# Mutating a minibinder against a DUF4274 domain-containing protein

The target is a bacterial DUF4274 domain-containing protein.

Target sequence: MKNISIKSIEQAINKVDNLDDDGLEKIAEYYSTAQPTLLGYAMQAAIEYDNPQLEGLLIYYFCLIAESFQQEGTNPKTVTEEMIDEFEEPFFQMLDEYFNSDNEEIIEEFSDQPELIRFMFMEISEPDEDGTELDDETATQLFIVSTAMITLLSRAAA

Starting binder: RARADAGSDKLQRLARAILELLKEILSEDSWEFAEKKRRRFTELGEEKSDEFAKLRDRVSGGDR

The predicted pose of the binder on its target:
């Protein structure tokens, strides 16, 4: 699987962050239509928590992640329920190892997308423009779910 | 760079519109598939938040 480069991530950021409200809505609709099973799966954490902050962040970062694959010239197939079922047990075992160690390679190698993983970790760790930090549970949920999205899209692009 | 604004009314309204779109696109069986997975993510978020906070602190403020 081709690694999504820093350049493609930067191009995705430039594209998405320069969209007006209408453009952002259209790109979100486009990727949601392309990956409805993946996004339906990914949004479940936010729905269970009734967490509007997490809902908004997941949509935004889903668009950035999906656009990064496009900017690299990859074309992921639609993620299937079968892919998710096969993905889950190894993923949760990997998360246990990752959170119990100081070894970032565990999650980077599992995803096969170290640059996207590093990008999401830094995004979640940085405050917003007003200096506001995410609470610990929202940050953790965003990282876990974005790692799942990155990994599944990477497998769909293989 | 700064993280996206979690309090953005725009992003939160967009997310709700997209959830309604997903309910239209996905079959009832496919939406039920997603719903079965719901609790696992929230449980992990609660269970691992202390460990993740430690990892974030090492990167964000670990310079002495």
């Amino acid at each position: 699987m081709k690694n999504i480069s820093i350049k493609s991530i930067e191009q995705a950021i430039n594209k998405v962050d320069n969209l007006d409200d209408d453009g952002l809505e259209k790109i979100a609709e486009y990727y949601s239509t392309a990956q409805p099973t993946l996004l339906g799966y990914a949004m479940q954490a936010a729905i269970e928590y009734d967490n509007p902050q997490l809902e908004g962040l997941l949509i935004y970062y889903f668009c950035l992640i999906a656009e990064s694959f496009q900017q690299e010239g990859t074309n992921p197939k639609t993620v299937t329920e079968e892919m998710i079922d096969e993905f889950e047990e190894p993923f949760f075992q990997m998360l246990d190892e990752y959170f119990n160690s100081d070894n970032e390679e565990i999650i980077e190698e599992f995803s096969d997308q170290p640059e996207l993983i590093r990008f999401m970790f830094m995004e979640i760790s940085e405050p917003d423009e007003d200096g506001t930090e995410l609470d610990d549970e929202t940050a953790t949920q965003l990282f876990i779910v974005s790692t799942a999205m990155i990994t599944l899209l990477s497998r769909a692009a293989a | 760079r700064a993280r996206a604004d979690a309090g953005s009314d725009k992003l939160q309204r967009l997310a709700r519109a997209i959830l309604e779109l997903l309910k239209e696109i996905l079959s009832e069986d496919s939406w039920e598939f997603a719903e079965k997975k719901r609790r696992r993510f929230t449980e992990l978020g609660e269970e691992k938040s202390d460990e993740f906070a430690k990892l974030r602190d090492r990167v964000s403020g670990g310079d002495r």

All structures and changes in binding described here are computed predictions, and none has been measured.

## Mutant 1: A6T

Binder A6, in the N-terminal loop, rests against target Q53 and L57. The predicted outcome of A6T is a complex of essentially unchanged stability. Threonine keeps both contacts and adds a hydrogen bond to target Q53, which may do little more than replace bonds to water. The starting binder remains the working design.

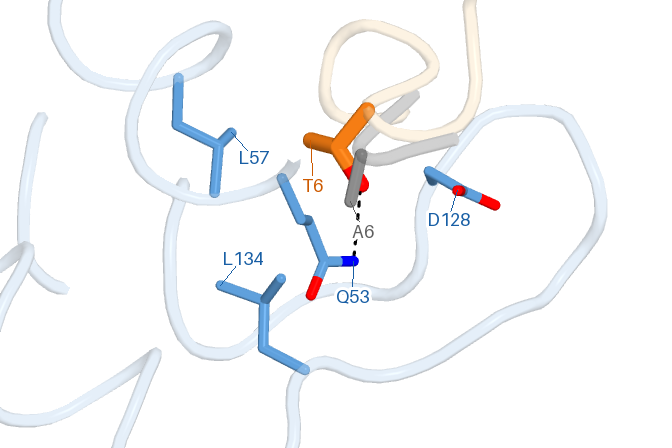
A6T, with the old side chain in gray, the new one in orange, and target Q53, L57, D128 and L134 in blue. In every panel, a dashed line is a polar contact in that particular model; the description keeps to bonds found in a majority of the models.

## Mutant 2: K10R+E51K

Binder K10, in helix 1, forms a salt bridge with target D21, while E51, in helix 2, touches target F99. Introduced together, K10R+E51K have no appreciable effect on predicted binding. R10 preserves the salt bridge, and K51 stays against target F99 while hydrogen bonding to N100. The aromatic contact probably needs only the carbon stem that glutamate and lysine share. Neither mutation is kept.

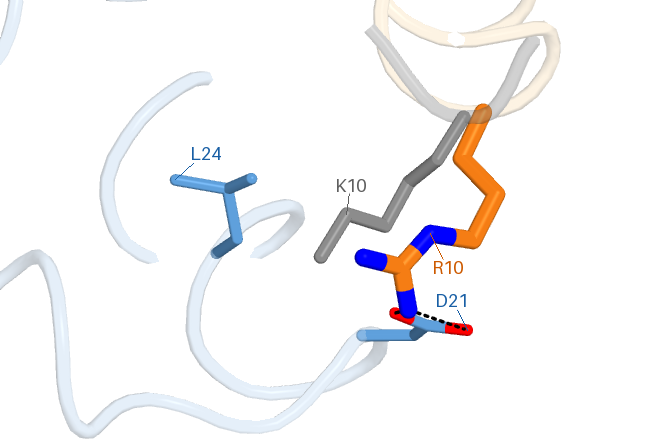
K10R beside target D21 and L24.

## Mutant 3: K10R

The lysine paired with target D21 now changes alone. With K10R, the binder is expected to bind about as strongly as before. Arginine retains the salt bridge, reaches target L24 and hydrogen bonds to the backbone of L19 and D20. Either positive side chain seems sufficient, and the working design keeps K10.

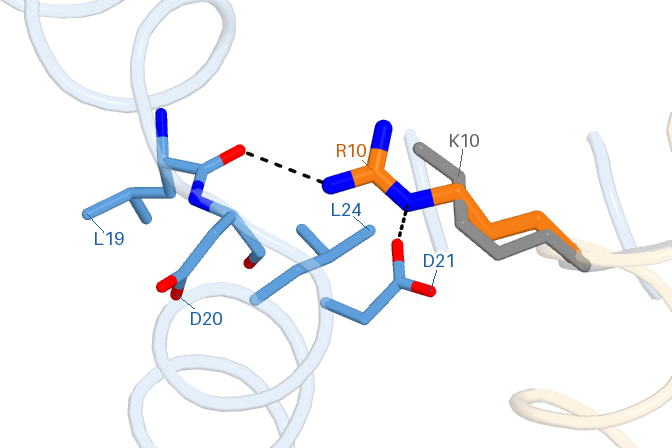
K10R with target L19, D20, D21 and L24.

## Mutant 4: F41L

Binder F41, in helix 2, sits among target Y41, A45, I144 and V145, and its backbone hydrogen bonds to Q141. F41L is predicted to stabilize the complex. Of those partners, leucine keeps only Y41. Elsewhere, binder K37 reaches target I84 and binder K48 bonds to target N100, while binder L44 leaves target F92.

The shorter reach of leucine does not itself explain the gain, but removing a bulky ring may let the helix settle more comfortably. F41L enters the working design.

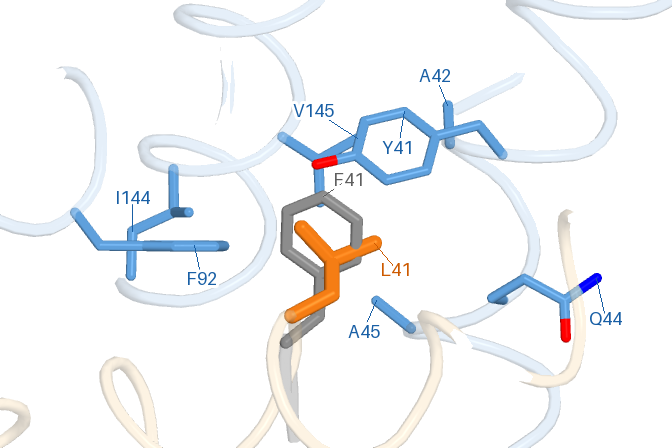
F41L among target Y41, A45, I144, V145 and their neighbors.

## Mutant 5: L41Q

The new binder L41 leans on target Y41. When introduced into the working design, L41Q has little effect on modelled binding. Glutamine holds that contact and hydrogen bonds to the backbone of target Y41 and A45. Since polar and nonpolar residues perform alike, size or flexibility may matter more here than hydrophobicity. L41 stays.

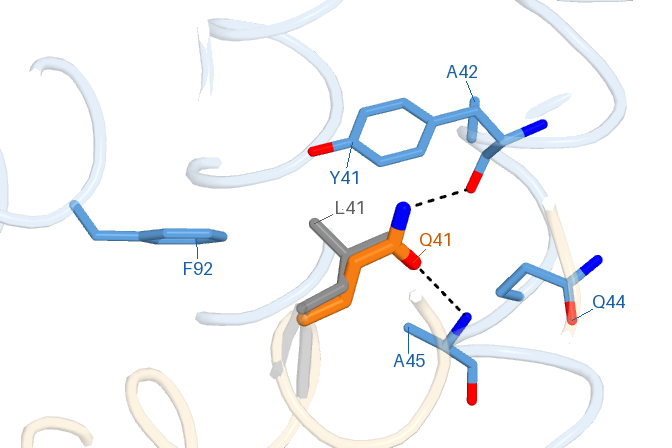
L41Q with target Y41, A42, Q44, A45 and F92.

## Mutant 6: V59A

Near the end of helix 2, binder V59 touches target F121 and M122. With V59A, the binder is predicted to hold the target about as tightly. Alanine still meets F121 but loses M122, suggesting that the methionine contact contributes little. The mutation is set aside.

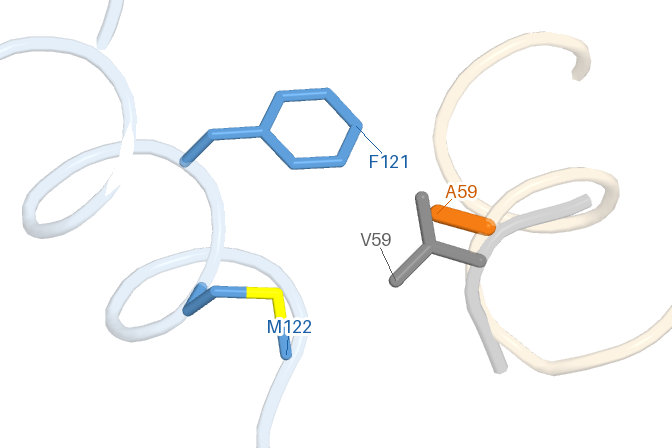
V59A next to target F121 and M122.

## Mutant 7: S49A

Binder S49, in helix 2, lies against target D136 and E137. S49A leaves the computed stability of the complex about the same. Alanine touches both residues too, so the serine hydroxyl appears dispensable. The working design retains S49.

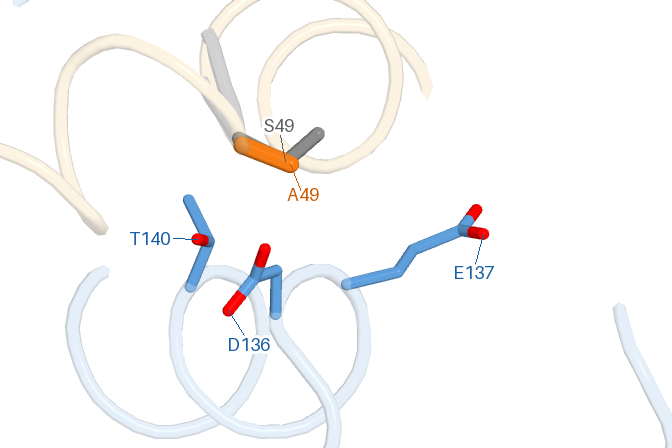
S49A with target D136, E137 and T140.

## Mutant 8: A6H+R38N

Binder A6 contacts target Q53 and L57. Binder R38, in helix 2, hydrogen bonds to target Q44 and extends along I47 and E48. Introducing A6H+R38N impairs predicted binding.

H6 trades the old loop contacts for a hydrogen bond to target D128, and binder A4 loses its backbone bond to target Y61. N38 touches only target Q44, without the hydrogen bond. Asparagine is probably too short to replace arginine, but the loop changes could also be responsible. Both mutations are dropped.

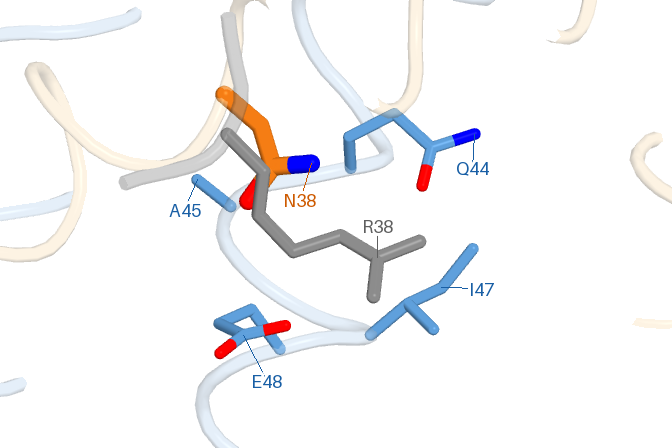
R38N with target Q44, A45, I47 and E48.

## Mutant 9: F33W+S60L

Early in helix 2, binder F33 meets target E81, I84 and D85. At the far end, S60 has no consistent partner. With F33W+S60L, the binder is expected to bind more strongly.

W33 keeps target E81 and I84, adds T37 and Y41, and hydrogen bonds to D85. Tryptophan offers a broader ring and an NH donor, which plausibly suit this partly nonpolar, partly acidic patch. L60 gains a contact with target S125, so the benefit cannot be assigned to either mutation alone. Both join F41L in the working design.

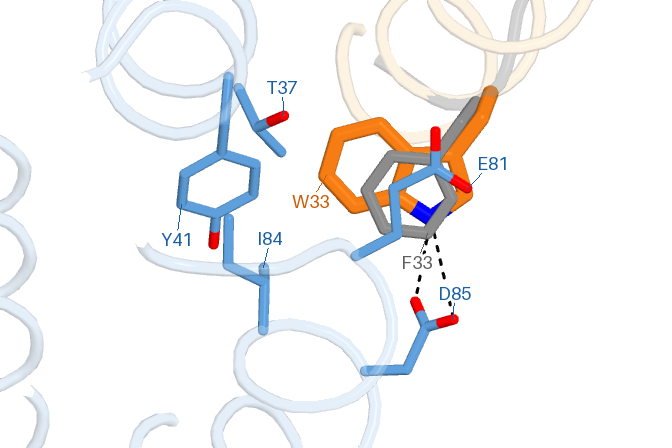
F33W among target T37, Y41, E81, I84 and D85.

## Mutant 10: R1M+T42V

Binder R1, at the tip of the loop, only grazes target D17, Y60 and Y61. Binder T42, in helix 2, touches target E48. The predicted outcome of R1M+T42V is a complex about as stable as before. M1 lies against target P127 and D128, while V42 adds target A45, Y49 and a backbone hydrogen bond to Q141. These extra contacts bring no evident advantage, and the pair is not kept.

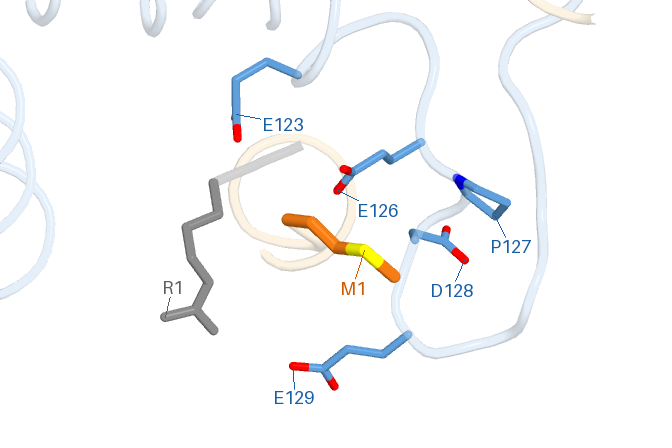
R1M, with the old binder overlaid on the new pose, near target E123, E126, P127, D128 and E129.

## Mutant 11: S49A

In the updated working design, binder S49 still adjoins target D136 and E137. Introduced here, S49A has practically no effect on predicted binding. Both contacts persist, again suggesting that either small side chain will serve. Serine stays.

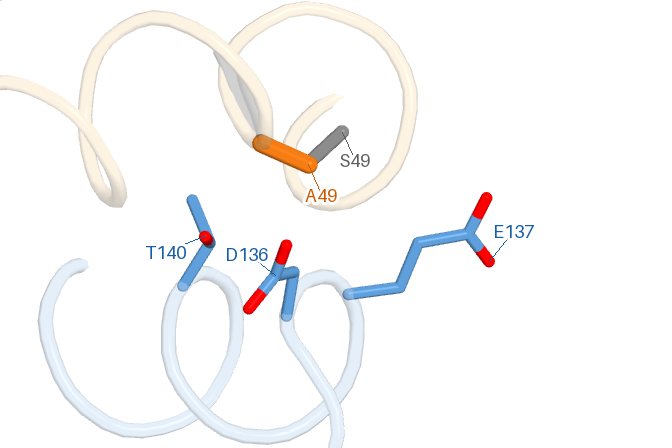
S49A beside target D136, E137 and T140.

## Mutant 12: A6S+E51H

Binder A6 now only brushes target L57, and binder E51 rests on target F99. With A6S+E51H, the binder is predicted to bind less strongly. S6 hydrogen bonds to target D128, and H51 bonds to target Y98 while still touching F99.

However, binder K48 loses its salt bridge to target D96, binder L44 leaves target F92, and binder L41 loses its backbone bond to target Q141. These losses along helix 2 may outweigh the new bonds, though neither mutation can be singled out. The pair is discarded.

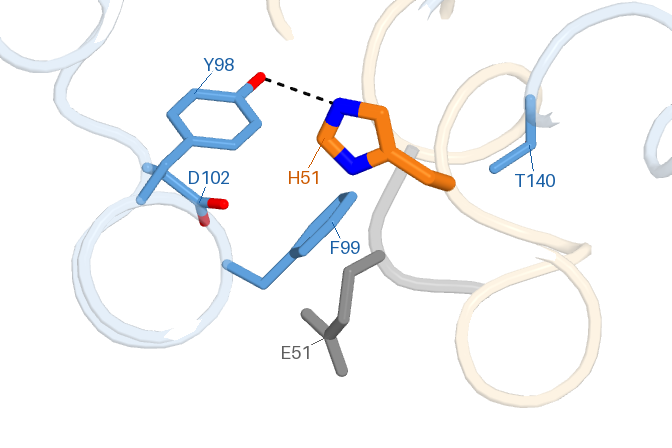
E51H with target Y98, F99, D102 and T140.

## Mutant 13: L44A+E46R

In helix 2, binder L44 nestles against target F92, L95 and I144, while binder E46 lies near the like-charged target E137. L44A+E46R leaves the modelled stability of the complex roughly unchanged. A44 retains only F92, and R46 touches E137 without forming a salt bridge. Relief of repulsion might offset the lost nonpolar contact, or both effects might be small. Neither mutation is carried forward.

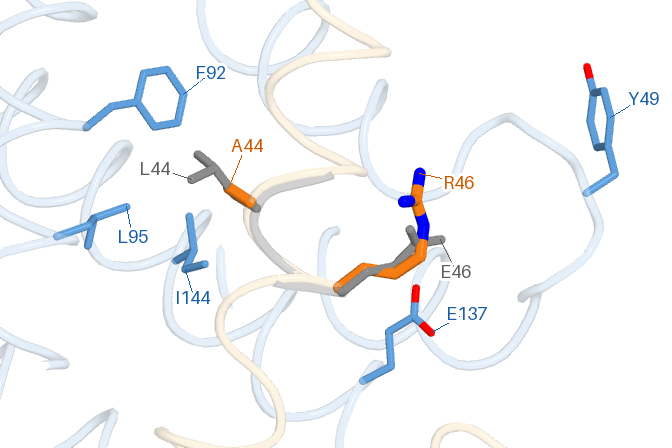
L44A+E46R with target Y49, F92, L95, E137 and I144.

## Mutant 14: L22K+R58A

Binder L22, in helix 1, sits against target P36 and L39. Binder R58, in helix 2, forms a salt bridge with target D102. Introducing L22K+R58A severely impairs predicted binding.

Neither new residue keeps a lasting target contact, and the salt bridge from binder R16 to target E55 also disappears. A charged lysine is probably a poor match for the nonpolar patch, and alanine cannot pair with aspartate. Either change, or both, could account for the large loss. The working design keeps L22 and R58.

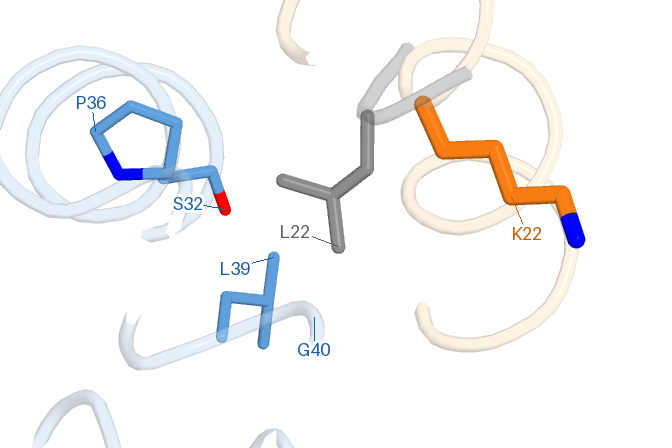
L22K near target S32, P36, L39 and G40.

## Mutant 15: T42V

Binder T42, which contacts target E48, now changes alone. With T42V, the binder is expected to bind about as strongly. Valine replaces the hydroxyl with a methyl group and additionally touches target A45 and Y49. The similar branched shapes may make the two residues interchangeable here. T42 remains.

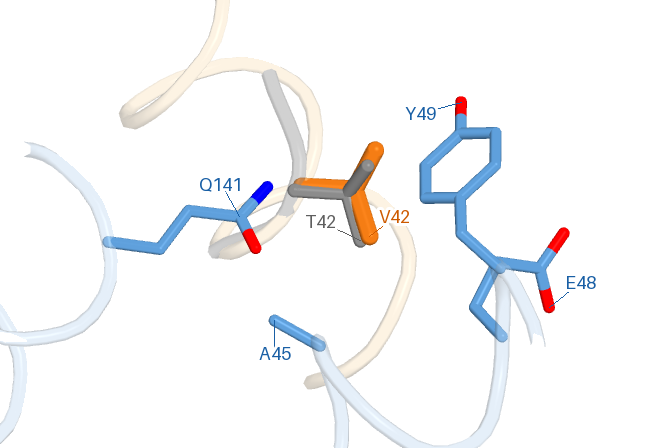
T42V with target A45, E48, Y49 and Q141.

## Mutant 16: E46R

Binder E46 places its negative charge close to target E137. The computed outcome of E46R alone is a complex of similar stability. Arginine lies against target Y49 and E137, and the like-charge pairing is gone. That repulsion therefore seems minor, which suggests that L44A also costs little in mutant 13. E46R is not adopted.

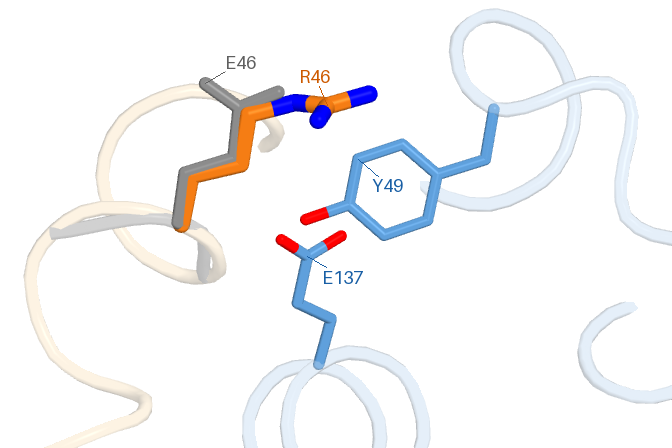
E46R beside target Y49 and E137.

## Mutant 17: R1M

Binder R1 makes only glancing contact with target D17, Y60 and Y61. Introduced alone, R1M has no clear effect on predicted binding. Methionine touches target L57 and L134, and its backbone hydrogen bonds to that of E123 and E126. These partners differ from those in mutant 10, suggesting a terminus with no strongly preferred position. R1 stays.

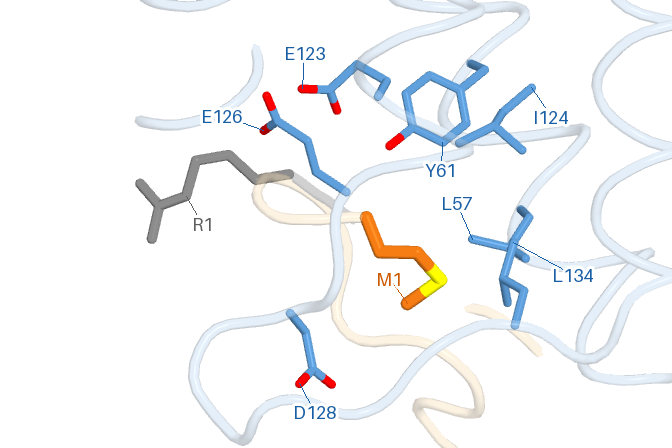
R1M, with the old binder overlaid on the new pose, near target residues including L57, E123, E126 and L134.

## The final design: F33W+F41L+S60L

The best design overall carries F33W+F41L+S60L and is predicted to bind far better than the starting binder, with a confidently modelled interface.

Final binder: RARADAGSDKLQRLARAILELLKEILSEDSWEWAEKKRRRLTELGEEKSDEFAKLRDRVLGGDR

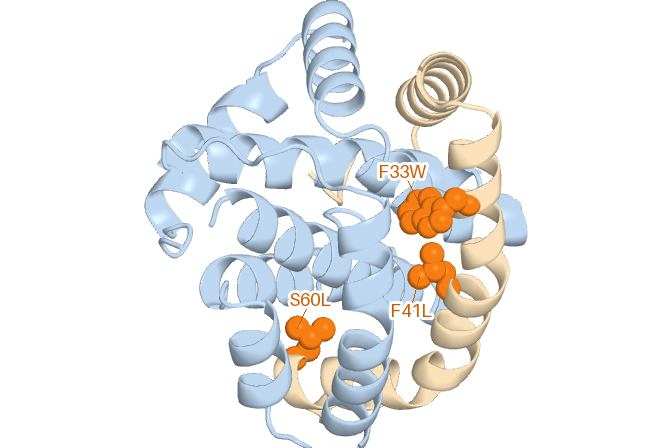
The whole final complex, with the target in pale blue, the binder in pale orange and the side chains of F33W+F41L+S60L as orange spheres.

## What this target wants from a binder

The predictions favor two helices with nonpolar contact faces supported by salt bridges. On helix 1, binder L11, L14, A15, I18, L19, L22 and I25 cover a surface that includes target A28, P36, L39, M43, I59 and Y60. On helix 2, binder F52 and L55 meet the aromatic cluster around target F99 and F121. Binder K10, R16, K37, K48, R56 and R58 supply positive partners for target carboxylates. Most of these roles are inferred from the modelled structure alone.

Among the mutated binder positions, the predictions favor leucine or glutamine over phenylalanine at 41, and tryptophan at 33 together with leucine at 60. Position 10 accepts lysine or arginine, and 49 accepts serine or alanine. The substitutions tried at 1, 42, 46 and 59 make little difference.

The combinations to avoid are L22K+R58A above all, then A6H+R38N and A6S+E51H. Because these losses come in pairs, the cautious choice is to keep a nonpolar residue at 22, arginine at 38 and 58, and the original A6 and E51. An added contact or hydrogen bond often leaves predicted binding unchanged, so each mutation is best judged by its effect on the whole interface.